Researcher: The binder covers a patch of Digenea dynein light chain made up of a strand, the helix after it and nearby loops. It is an antibody Fv, numbered sequentially along each chain.

Target: MTLNRAVVENYDMPNEMQEDAVRMAIDAVQRYSVPKDIAAHLKREFDKKYEPAWHCVVGREFGSCVMHESERFIYFYLDGKAFMLYRCGQ

Starting design: VH: QVQLVESGGGVVQPGRSLRLSCAASGFFLSIYSMHWVRQAPGKGLEWVAVILNARGRTYSVDSVKGRFTISRDNSKNTLFLQMNSLRAEDTAVYYCAKLYYASRRSYYMDVWGQGTTVTVSS VL: QSVLTQPPSVSAAPGQKVTISCSGSSSIIGRSGVSWYQQLPGTAPKLLIYDNSKRASGIPDRFSGSKSGTSTTLGITGLQTGDEADYYCGTYDISSSRFVFGGGTKLTVL

Backbone model:
Amino acid sequence: MTLNRAVVENYDMPNEMQEDAVRMAIDAVQRYSVPKDIAAHLKREFDKKYEPAWHCVVGREFGSCVMHESERFIYFYLDGKAFMLYRCGQ
Amino acid sequence: QVQLVESGGGVVQPGRSLRLSCAASGFFLSIYSMHWVRQAPGKGLEWVAVILNARGRTYSVDSVKGRFTISRDNSKNTLFLQMNSLRAEDTAVYYCAKLYYASRRSYYMDVWGQGTTVTVSS
Amino acid sequence: QSVLTQPPSVSAAPGQKVTISCSGSSSIIGRSGVSWYQQLPGTAPKLLIYDNSKRASGIPDRFSGSKSGTSTTLGITGLQTGDEADYYCGTYDISSSRFVFGGGTKLTVL
Repeated sequence: MTLNRAVVENYDMPNEMQEDAVRMAIDAVQRYSVPKDIAAHLKREFDKKYEPAWHCVVGREFGSCVMHESERFIYFYLDGKAFMLYRCGQ
Repeated sequence: QVQLVESGGGVVQPGRSLRLSCAASGFFLSIYSMHWVRQAPGKGLEWVAVILNARGRTYSVDSVKGRFTISRDNSKNTLFLQMNSLRAEDTAVYYCAKLYYASRRSYYMDVWGQGTTVTVSS
Repeated sequence: QSVLTQPPSVSAAPGQKVTISCSGSSSIIGRSGVSWYQQLPGTAPKLLIYDNSKRASGIPDRFSGSKSGTSTTLGITGLQTGDEADYYCGTYDISSSRFVFGGGTKLTVL
């Protein structure tokens, strides 16, 4: 498995979190095949490490416009799947 | 282990070209803004060029604009500097460096390669 | 002339303390933290200090950094002959996406 499978498209996120997002996404696609389950896995892992409330969308291709907390947004591709992960809440 | 290794330096005549490579390991090259920094003999560090992580936008110092092109190949986790129309004043050790973005007010070069030497002489 | 100004050289005896200054405009130093780099003879630069005062991993606590206004300072106590090197301050200019280095300071341990 190559470390170059991910392509970050947009971000407002520190580098350490971006690394975590990509590595956890790689783990999620190995564990789950359904996009909803992949997204749920990422959301849960980020809530654990970086505190709630995170949101995650996974699909082949989608447009999006969301509000997010400063430095808490990433949009990237992994193996042809689009991932959007961001924190926004309360 | 995070590492950067430069290669491709050498001795060339003015007006010739060289292509420098910087092989990255232990991290996703595409996540970080990657930079080239050079050091002429007996001189200080001079920033040369950057390729930004998102979208791959590039910037360079005025003295090399139009002559040097920074690029990367994410599938090989490798950064490049194409140097055309080389001049004697381009003689330097060339380092690649990783810019770490820790927060909106916190950016620093956390990892450097060992450097590769370019000598431009007749 | 460099946007960041450092003295060209400093010297002190083994066991003594030395400081190296780095000054520049508030538009440059006040936006992103200053980092410090050590370059031992014949080697690549290495990160010592980031965010004005935080030590990089593995850097002993005799290396310190501080900031006052538009000036930052690298301090080295308990000088050793192995500290003889060139020292550079640097900062990221977010608006131009360029990294800016000071002119460098040569430390001699006498």

How does it sit there?

Modeller: The heavy chain makes the contacts, mostly through its three CDR loops. Every structure and binding change here is a computed prediction rather than an observation. Binder residues are marked "heavy", and unmarked ones are the target's. Each variant is compared with the parent, the best design so far.

Researcher: What does heavy p.Tyr101Arg do?

Modeller: In CDR-H3, heavy Tyr101 rests against Tyr11, Met13 and Pro14, hydrogen-bonds to Glu71 and holds Asn15 through its backbone. The modelled interface improves, and this variant becomes the parent. Arginine keeps the Tyr11 and Asn15 contacts, bonds to the Met13 backbone and forms salt bridges with Asp12 and Glu71, although heavy Asn74 loses its bond to Asn4. A positive charge probably suits that acidic pair.

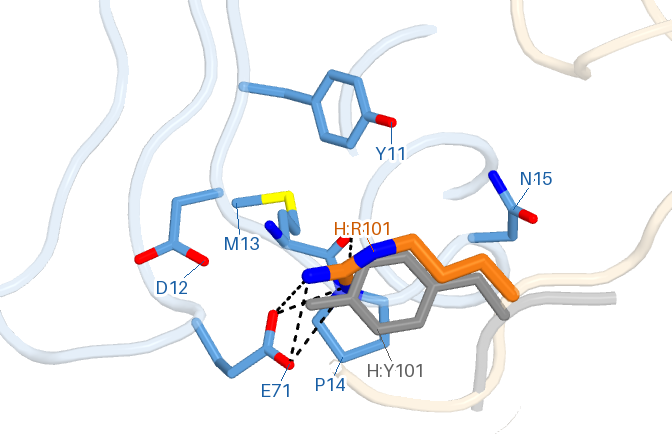
Heavy p.Tyr101Arg, with the old side chain gray, the new one orange, and target residues including Tyr11, Asp12 and Glu71 blue. Dashes in these pictures mark polar contacts in a single prediction; a bond that most other predictions lack is treated as absent in the text.

Researcher: And heavy p.Arg55Glu + p.Arg101Ser?

Modeller: Heavy Arg55, in CDR-H2, only grazes Val8 and Glu9 in this parent, while heavy Arg101 bridges the acidic pair. Predicted binding is much weaker. Serine retains just the backbone bonds to Asn15, and glutamate lies near Glu9. Lost salt bridges and charge repulsion could both contribute.

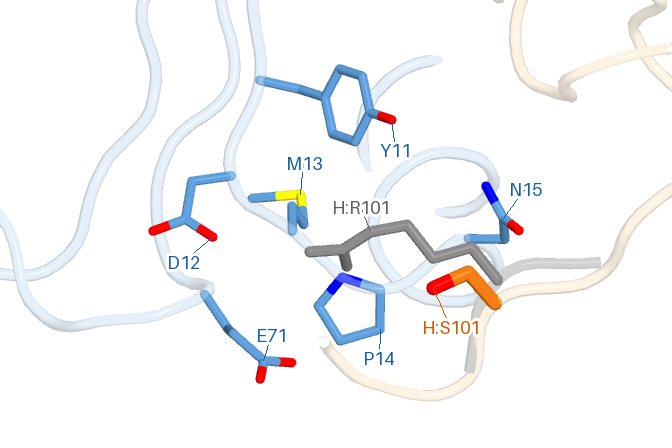
Heavy p.Arg101Ser beside target Tyr11, Asp12, Asn15 and Glu71.

Researcher: What about heavy p.Phe27Tyr + p.Arg104Leu?

Modeller: Heavy Phe27, in CDR-H1, brushes Glu19. Heavy Arg104, in CDR-H3, has a salt bridge to Asp12, a hydrogen bond to Ser70, and both packing and a backbone bond with Glu71. The modelled interface deteriorates sharply. Tyrosine stays peripheral, and leucine keeps only the Glu71 contacts. Losing arginine's polar partners is the likelier cause, though neither substitution is tested alone.

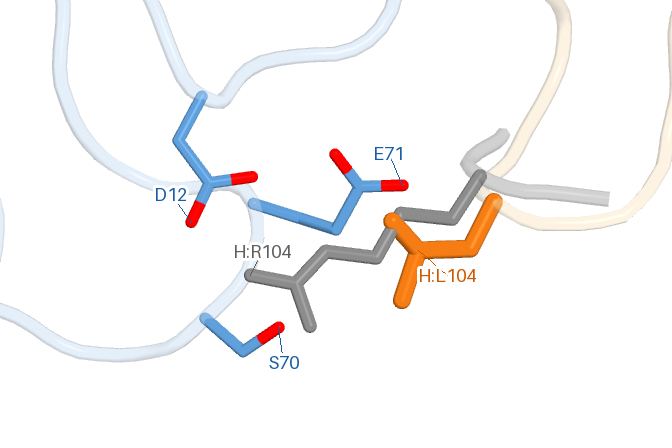
Heavy p.Arg104Leu with target Asp12, Ser70 and Glu71.

Researcher: How does heavy p.Ser103Ala + p.Arg104Asn fare?

Modeller: Heavy Ser103 scarcely reaches Glu71, whereas heavy Arg104 engages Asp12, Ser70 and Glu71. This variant is predicted to bind more weakly. Alanine adds little contact, and asparagine keeps only the backbone bond. Heavy Arg105 takes over Asp12 and Ser70, which may cushion the loss, but heavy Arg101 releases Met13 and heavy Phe28 leaves Ile26.

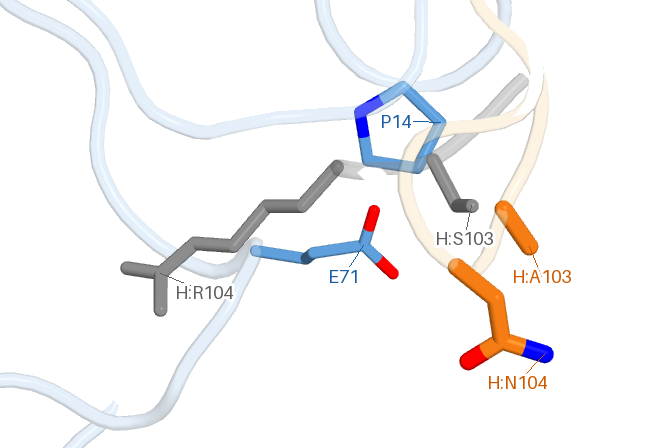
Heavy p.Ser103Ala + p.Arg104Asn near target Pro14 and Glu71, with the old binder laid onto the new pose.

Researcher: What happens with heavy p.Ile31Val + p.Tyr100Asn?

Modeller: Heavy Ile31, in CDR-H1, lies against Gln18, Glu19 and Val22 on the helix, with a backbone bond to Asn15. Heavy Tyr100, in CDR-H3, leans on Asn15. Tighter binding is predicted, so both substitutions carry forward. Valine keeps all but the Val22 contact, while asparagine only skims Asn15 and Glu16. Heavy Phe28 gains packing and a backbone bond with Glu19, and heavy Asn53 switches its hydrogen bond from Tyr11 to Gln18. Smaller side chains may let the loops settle against the helix, but the credit belongs to the pair.

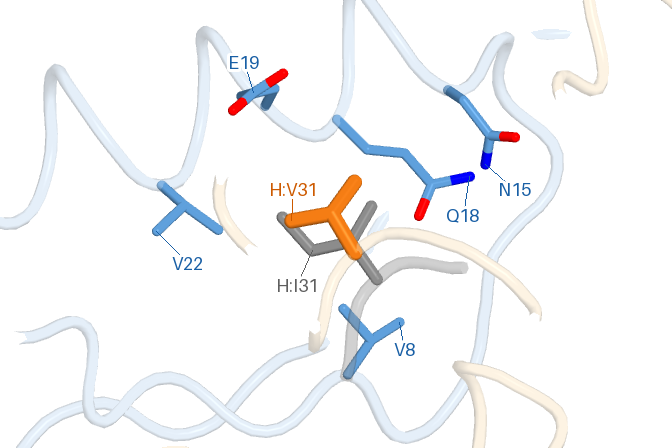
Heavy p.Ile31Val among target Asn15, Gln18, Glu19 and Val22.

Researcher: And heavy p.Ala54Tyr?

Modeller: Heavy Ala54, in CDR-H2, sits against Tyr11. The modelled interface deteriorates. The new ring lies on Glu9 and Asn10 instead, suggesting that it cannot fit where the methyl group meets Tyr11.

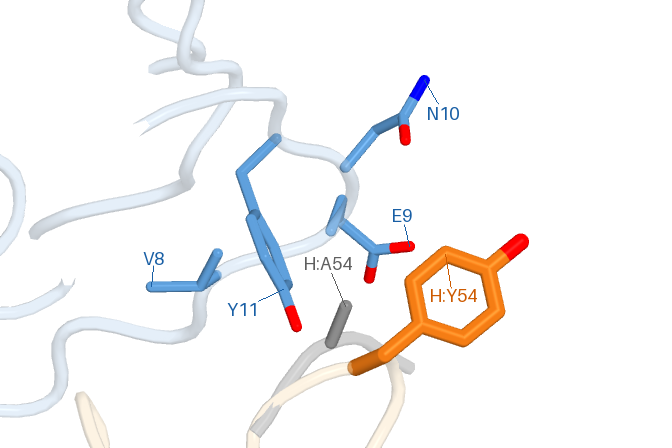
Heavy p.Ala54Tyr alongside target Val8, Glu9, Asn10 and Tyr11.

Researcher: What does heavy p.Val31Thr change?

Modeller: Heavy Val31 touches Gln18 and Glu19 and bonds to Asn15 through its backbone. Binding is predicted to weaken. Threonine keeps that bond and the Glu19 contact but trades Gln18 for Val22. It is close to valine in size, so placing a hydroxyl in a partly buried spot may be the cost.

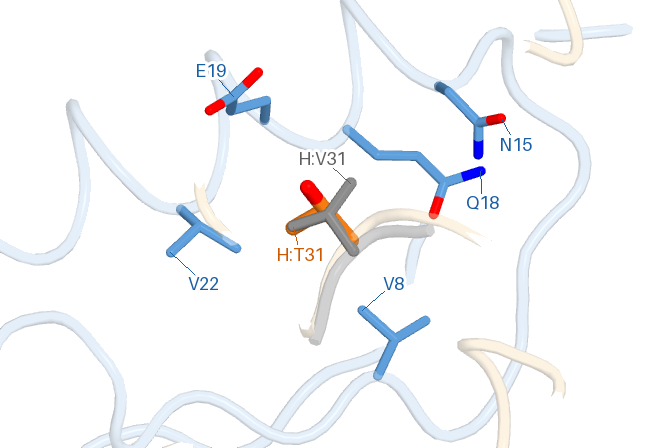
Heavy p.Val31Thr with target Asn15, Gln18, Glu19 and Val22.

Researcher: How about heavy p.Val31Ile + p.Ala54Arg?

Modeller: The parent's valine meets Gln18 and Glu19, and its alanine meets Tyr11. The variant is expected to bind more weakly. Isoleucine shifts from Gln18 to Val22, arginine exchanges Tyr11 packing for a bond to the Glu9 backbone, and heavy Asn53 loses its bond to Gln18. Extra bulk at either position could be responsible.

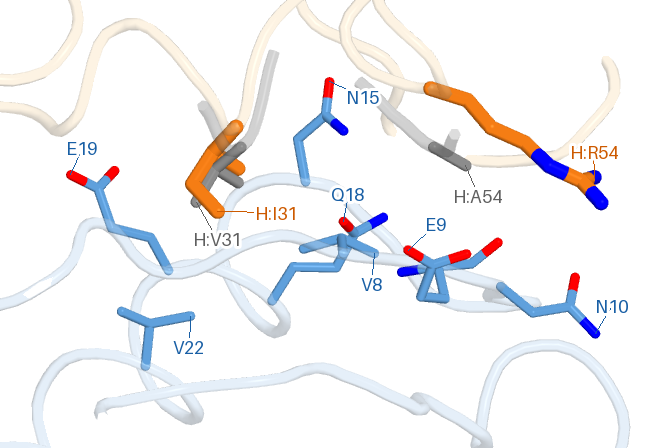
Heavy p.Val31Ile + p.Ala54Arg near target Glu9, Gln18, Glu19 and Val22.

Researcher: And heavy p.Leu99His?

Modeller: Heavy Leu99, at the base of CDR-H3, makes only glancing contact with Asn15. Here the modelled interface deteriorates. Histidine touches Asn15 just as lightly, so the contacts do not explain the result.

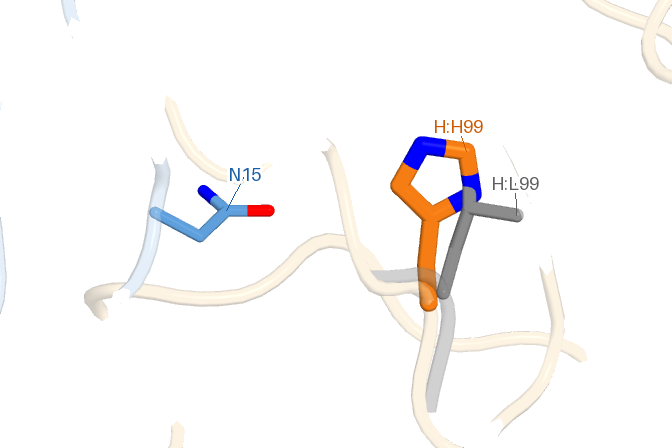
Heavy p.Leu99His beside target Asn15.

Researcher: What comes of heavy p.Ser33Asp?

Modeller: Heavy Ser33, in CDR-H1, has no consistent contact with the target. The variant is predicted to bind more tightly and becomes the parent. Aspartate has no consistent contact either. It might help position the neighbouring loops, but that is conjecture.

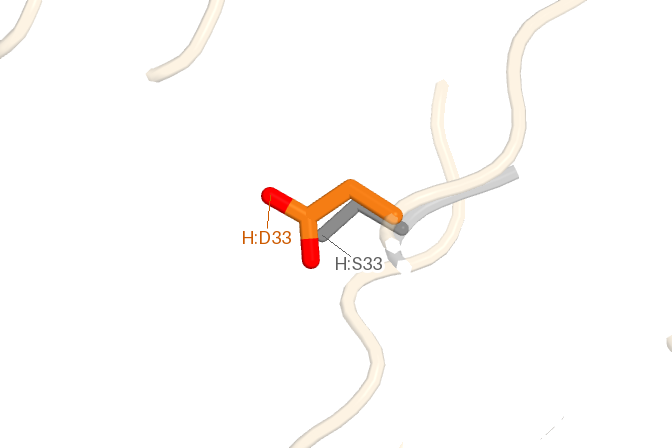
Heavy p.Ser33Asp, with no target residue close enough to be drawn.

Researcher: What about heavy p.Asn53Gln?

Modeller: Heavy Asn53, in CDR-H2, rests on Tyr11 and hydrogen-bonds to Gln18. Predicted binding weakens. Glutamine keeps both contacts and adds a bond to Asn15, but heavy Arg55 loses its backbone pairing with Val8 and its packing against Glu9. The longer side chain may push the loop off the strand, outweighing the added bond.

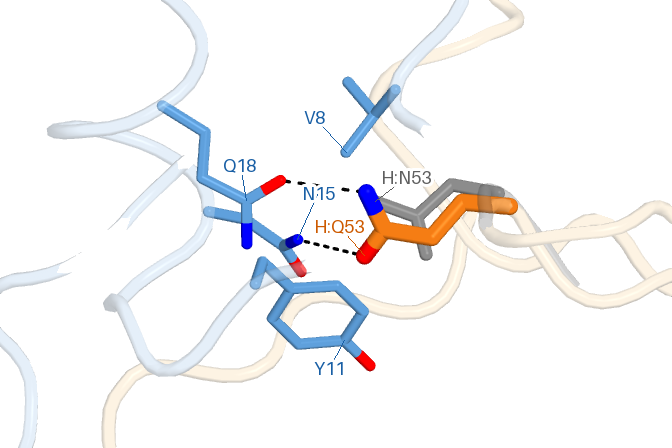
Heavy p.Asn53Gln among target Val8, Tyr11, Asn15 and Gln18.

Researcher: How does heavy p.Tyr32His + p.Ala54Arg compare?

Modeller: Heavy Tyr32, in CDR-H1, lies against Asn15 and Glu19 and hydrogen-bonds to the latter, while heavy Ala54 touches Tyr11. The modelled interface is about as good as before, and the parent stays. Histidine reproduces the tyrosine's contacts. Arginine this time keeps Tyr11 while touching and bonding to Asn10, and heavy Val31 gains Val22. Preserved contacts may explain the tie, though opposing effects could also cancel.

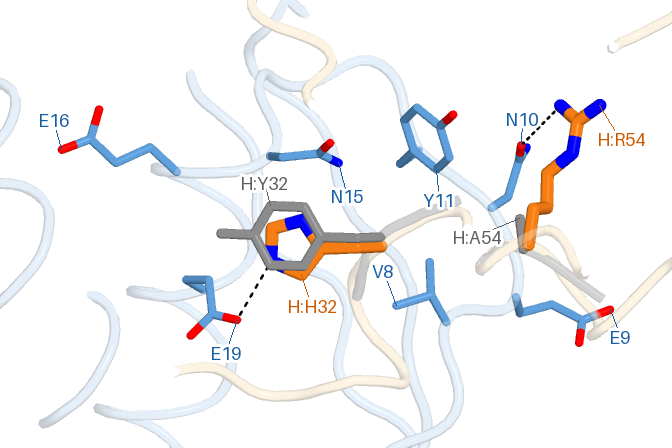
Heavy p.Tyr32His + p.Ala54Arg with target Asn10, Tyr11, Asn15 and Glu19.

Researcher: And heavy p.Asn53Ala?

Modeller: Heavy Asn53 links Tyr11 on the strand with Gln18 on the helix. With alanine, the modelled interface deteriorates. Both contacts disappear, leaving a faint touch on Val8. Since glutamine also falls short, the position seems to need a polar side chain of asparagine's length.

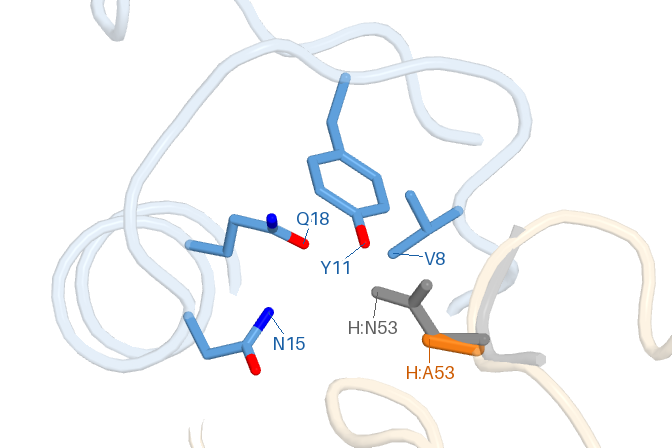
Heavy p.Asn53Ala near target Val8, Tyr11, Asn15 and Gln18.

Researcher: What does heavy p.Val31Thr do now that the parent carries heavy Asp33?

Modeller: Heavy Val31 still sits against Gln18 and Glu19. Weaker binding is again predicted. Threonine makes the same shift from Gln18 to Val22 with its Asn15 bond intact, supporting the idea that a hydroxyl is unwelcome here.

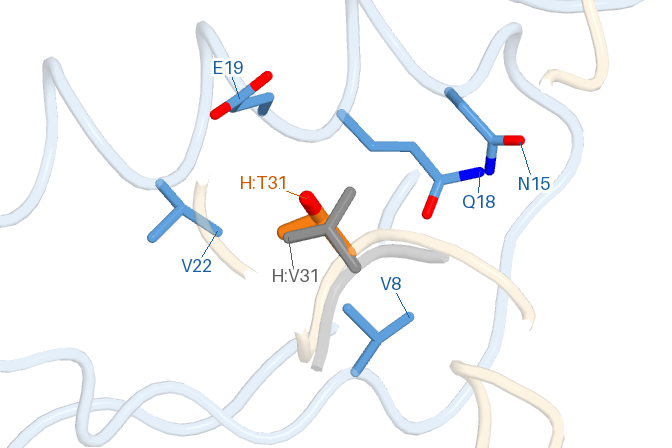
Heavy p.Val31Thr beside target Asn15, Gln18, Glu19 and Val22.

Researcher: What about heavy p.Tyr32Trp?

Modeller: Heavy Tyr32 covers Asn15 and Glu19, with its hydrogen bond to Glu19. The variant is predicted to bind far more weakly. No reliable bound arrangement emerges, so its contacts cannot be described. The double ring may be too large for a site that accommodates tyrosine or histidine.

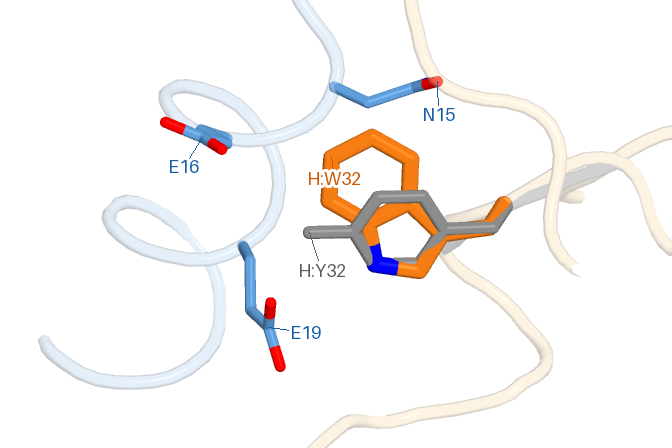
Heavy p.Tyr32Trp near target Asn15, Glu16 and Glu19, with the variant laid onto the parent's pose.

Researcher: Which design ranks highest overall?

Modeller: The one carrying heavy p.Ile31Val + p.Ser33Asp + p.Tyr100Asn + p.Tyr101Arg. Its interface is modelled with confidence, and it is predicted to bind far more tightly than the starting design.

Final design: VH: QVQLVESGGGVVQPGRSLRLSCAASGFFLSVYDMHWVRQAPGKGLEWVAVILNARGRTYSVDSVKGRFTISRDNSKNTLFLQMNSLRAEDTAVYYCAKLNRASRRSYYMDVWGQGTTVTVSS VL: QSVLTQPPSVSAAPGQKVTISCSGSSSIIGRSGVSWYQQLPGTAPKLLIYDNSKRASGIPDRFSGSKSGTSTTLGITGLQTGDEADYYCGTYDISSSRFVFGGGTKLTVL

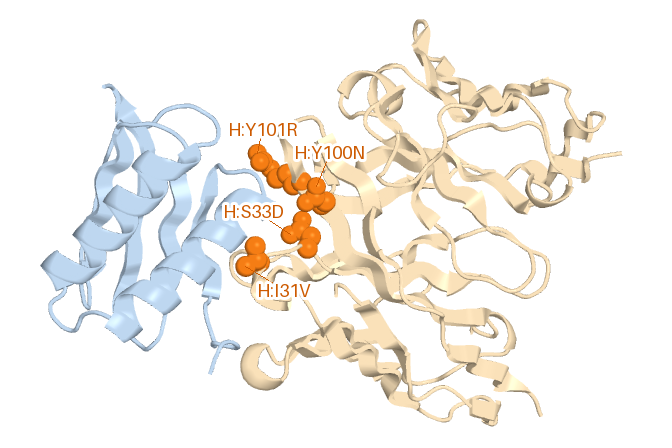
The whole final complex, with the target pale blue, the binder pale orange and the side chains that differ from the start as orange spheres.

Researcher: So what does this target want from a binder?

Modeller: The predictions favor arginines at heavy 101 and 104, facing Asp12 and Glu71, with backbone bonds from heavy 31 and 101 securing Asn15. Along the helix, they favor a small nonpolar valine at heavy 31 and a single ring able to hydrogen-bond at heavy 32. Heavy Phe28, never varied, covers Glu19, Val22, Arg23 and Ile26. Along the strand, they favor asparagine at heavy 53 and a residue at heavy 54 that keeps touching Tyr11, for which alanine suffices, while heavy Arg55 pairs with Val8 and Glu9. Heavy Asp33 is favored without a clear contact, and heavy Asn100 is supported only together with heavy Val31.

The predictions argue against variants that remove either of those CDR-H3 arginines, lengthen or shorten heavy 53, or place threonine at heavy 31, tryptophan at heavy 32, tyrosine at heavy 54 or histidine at heavy 99.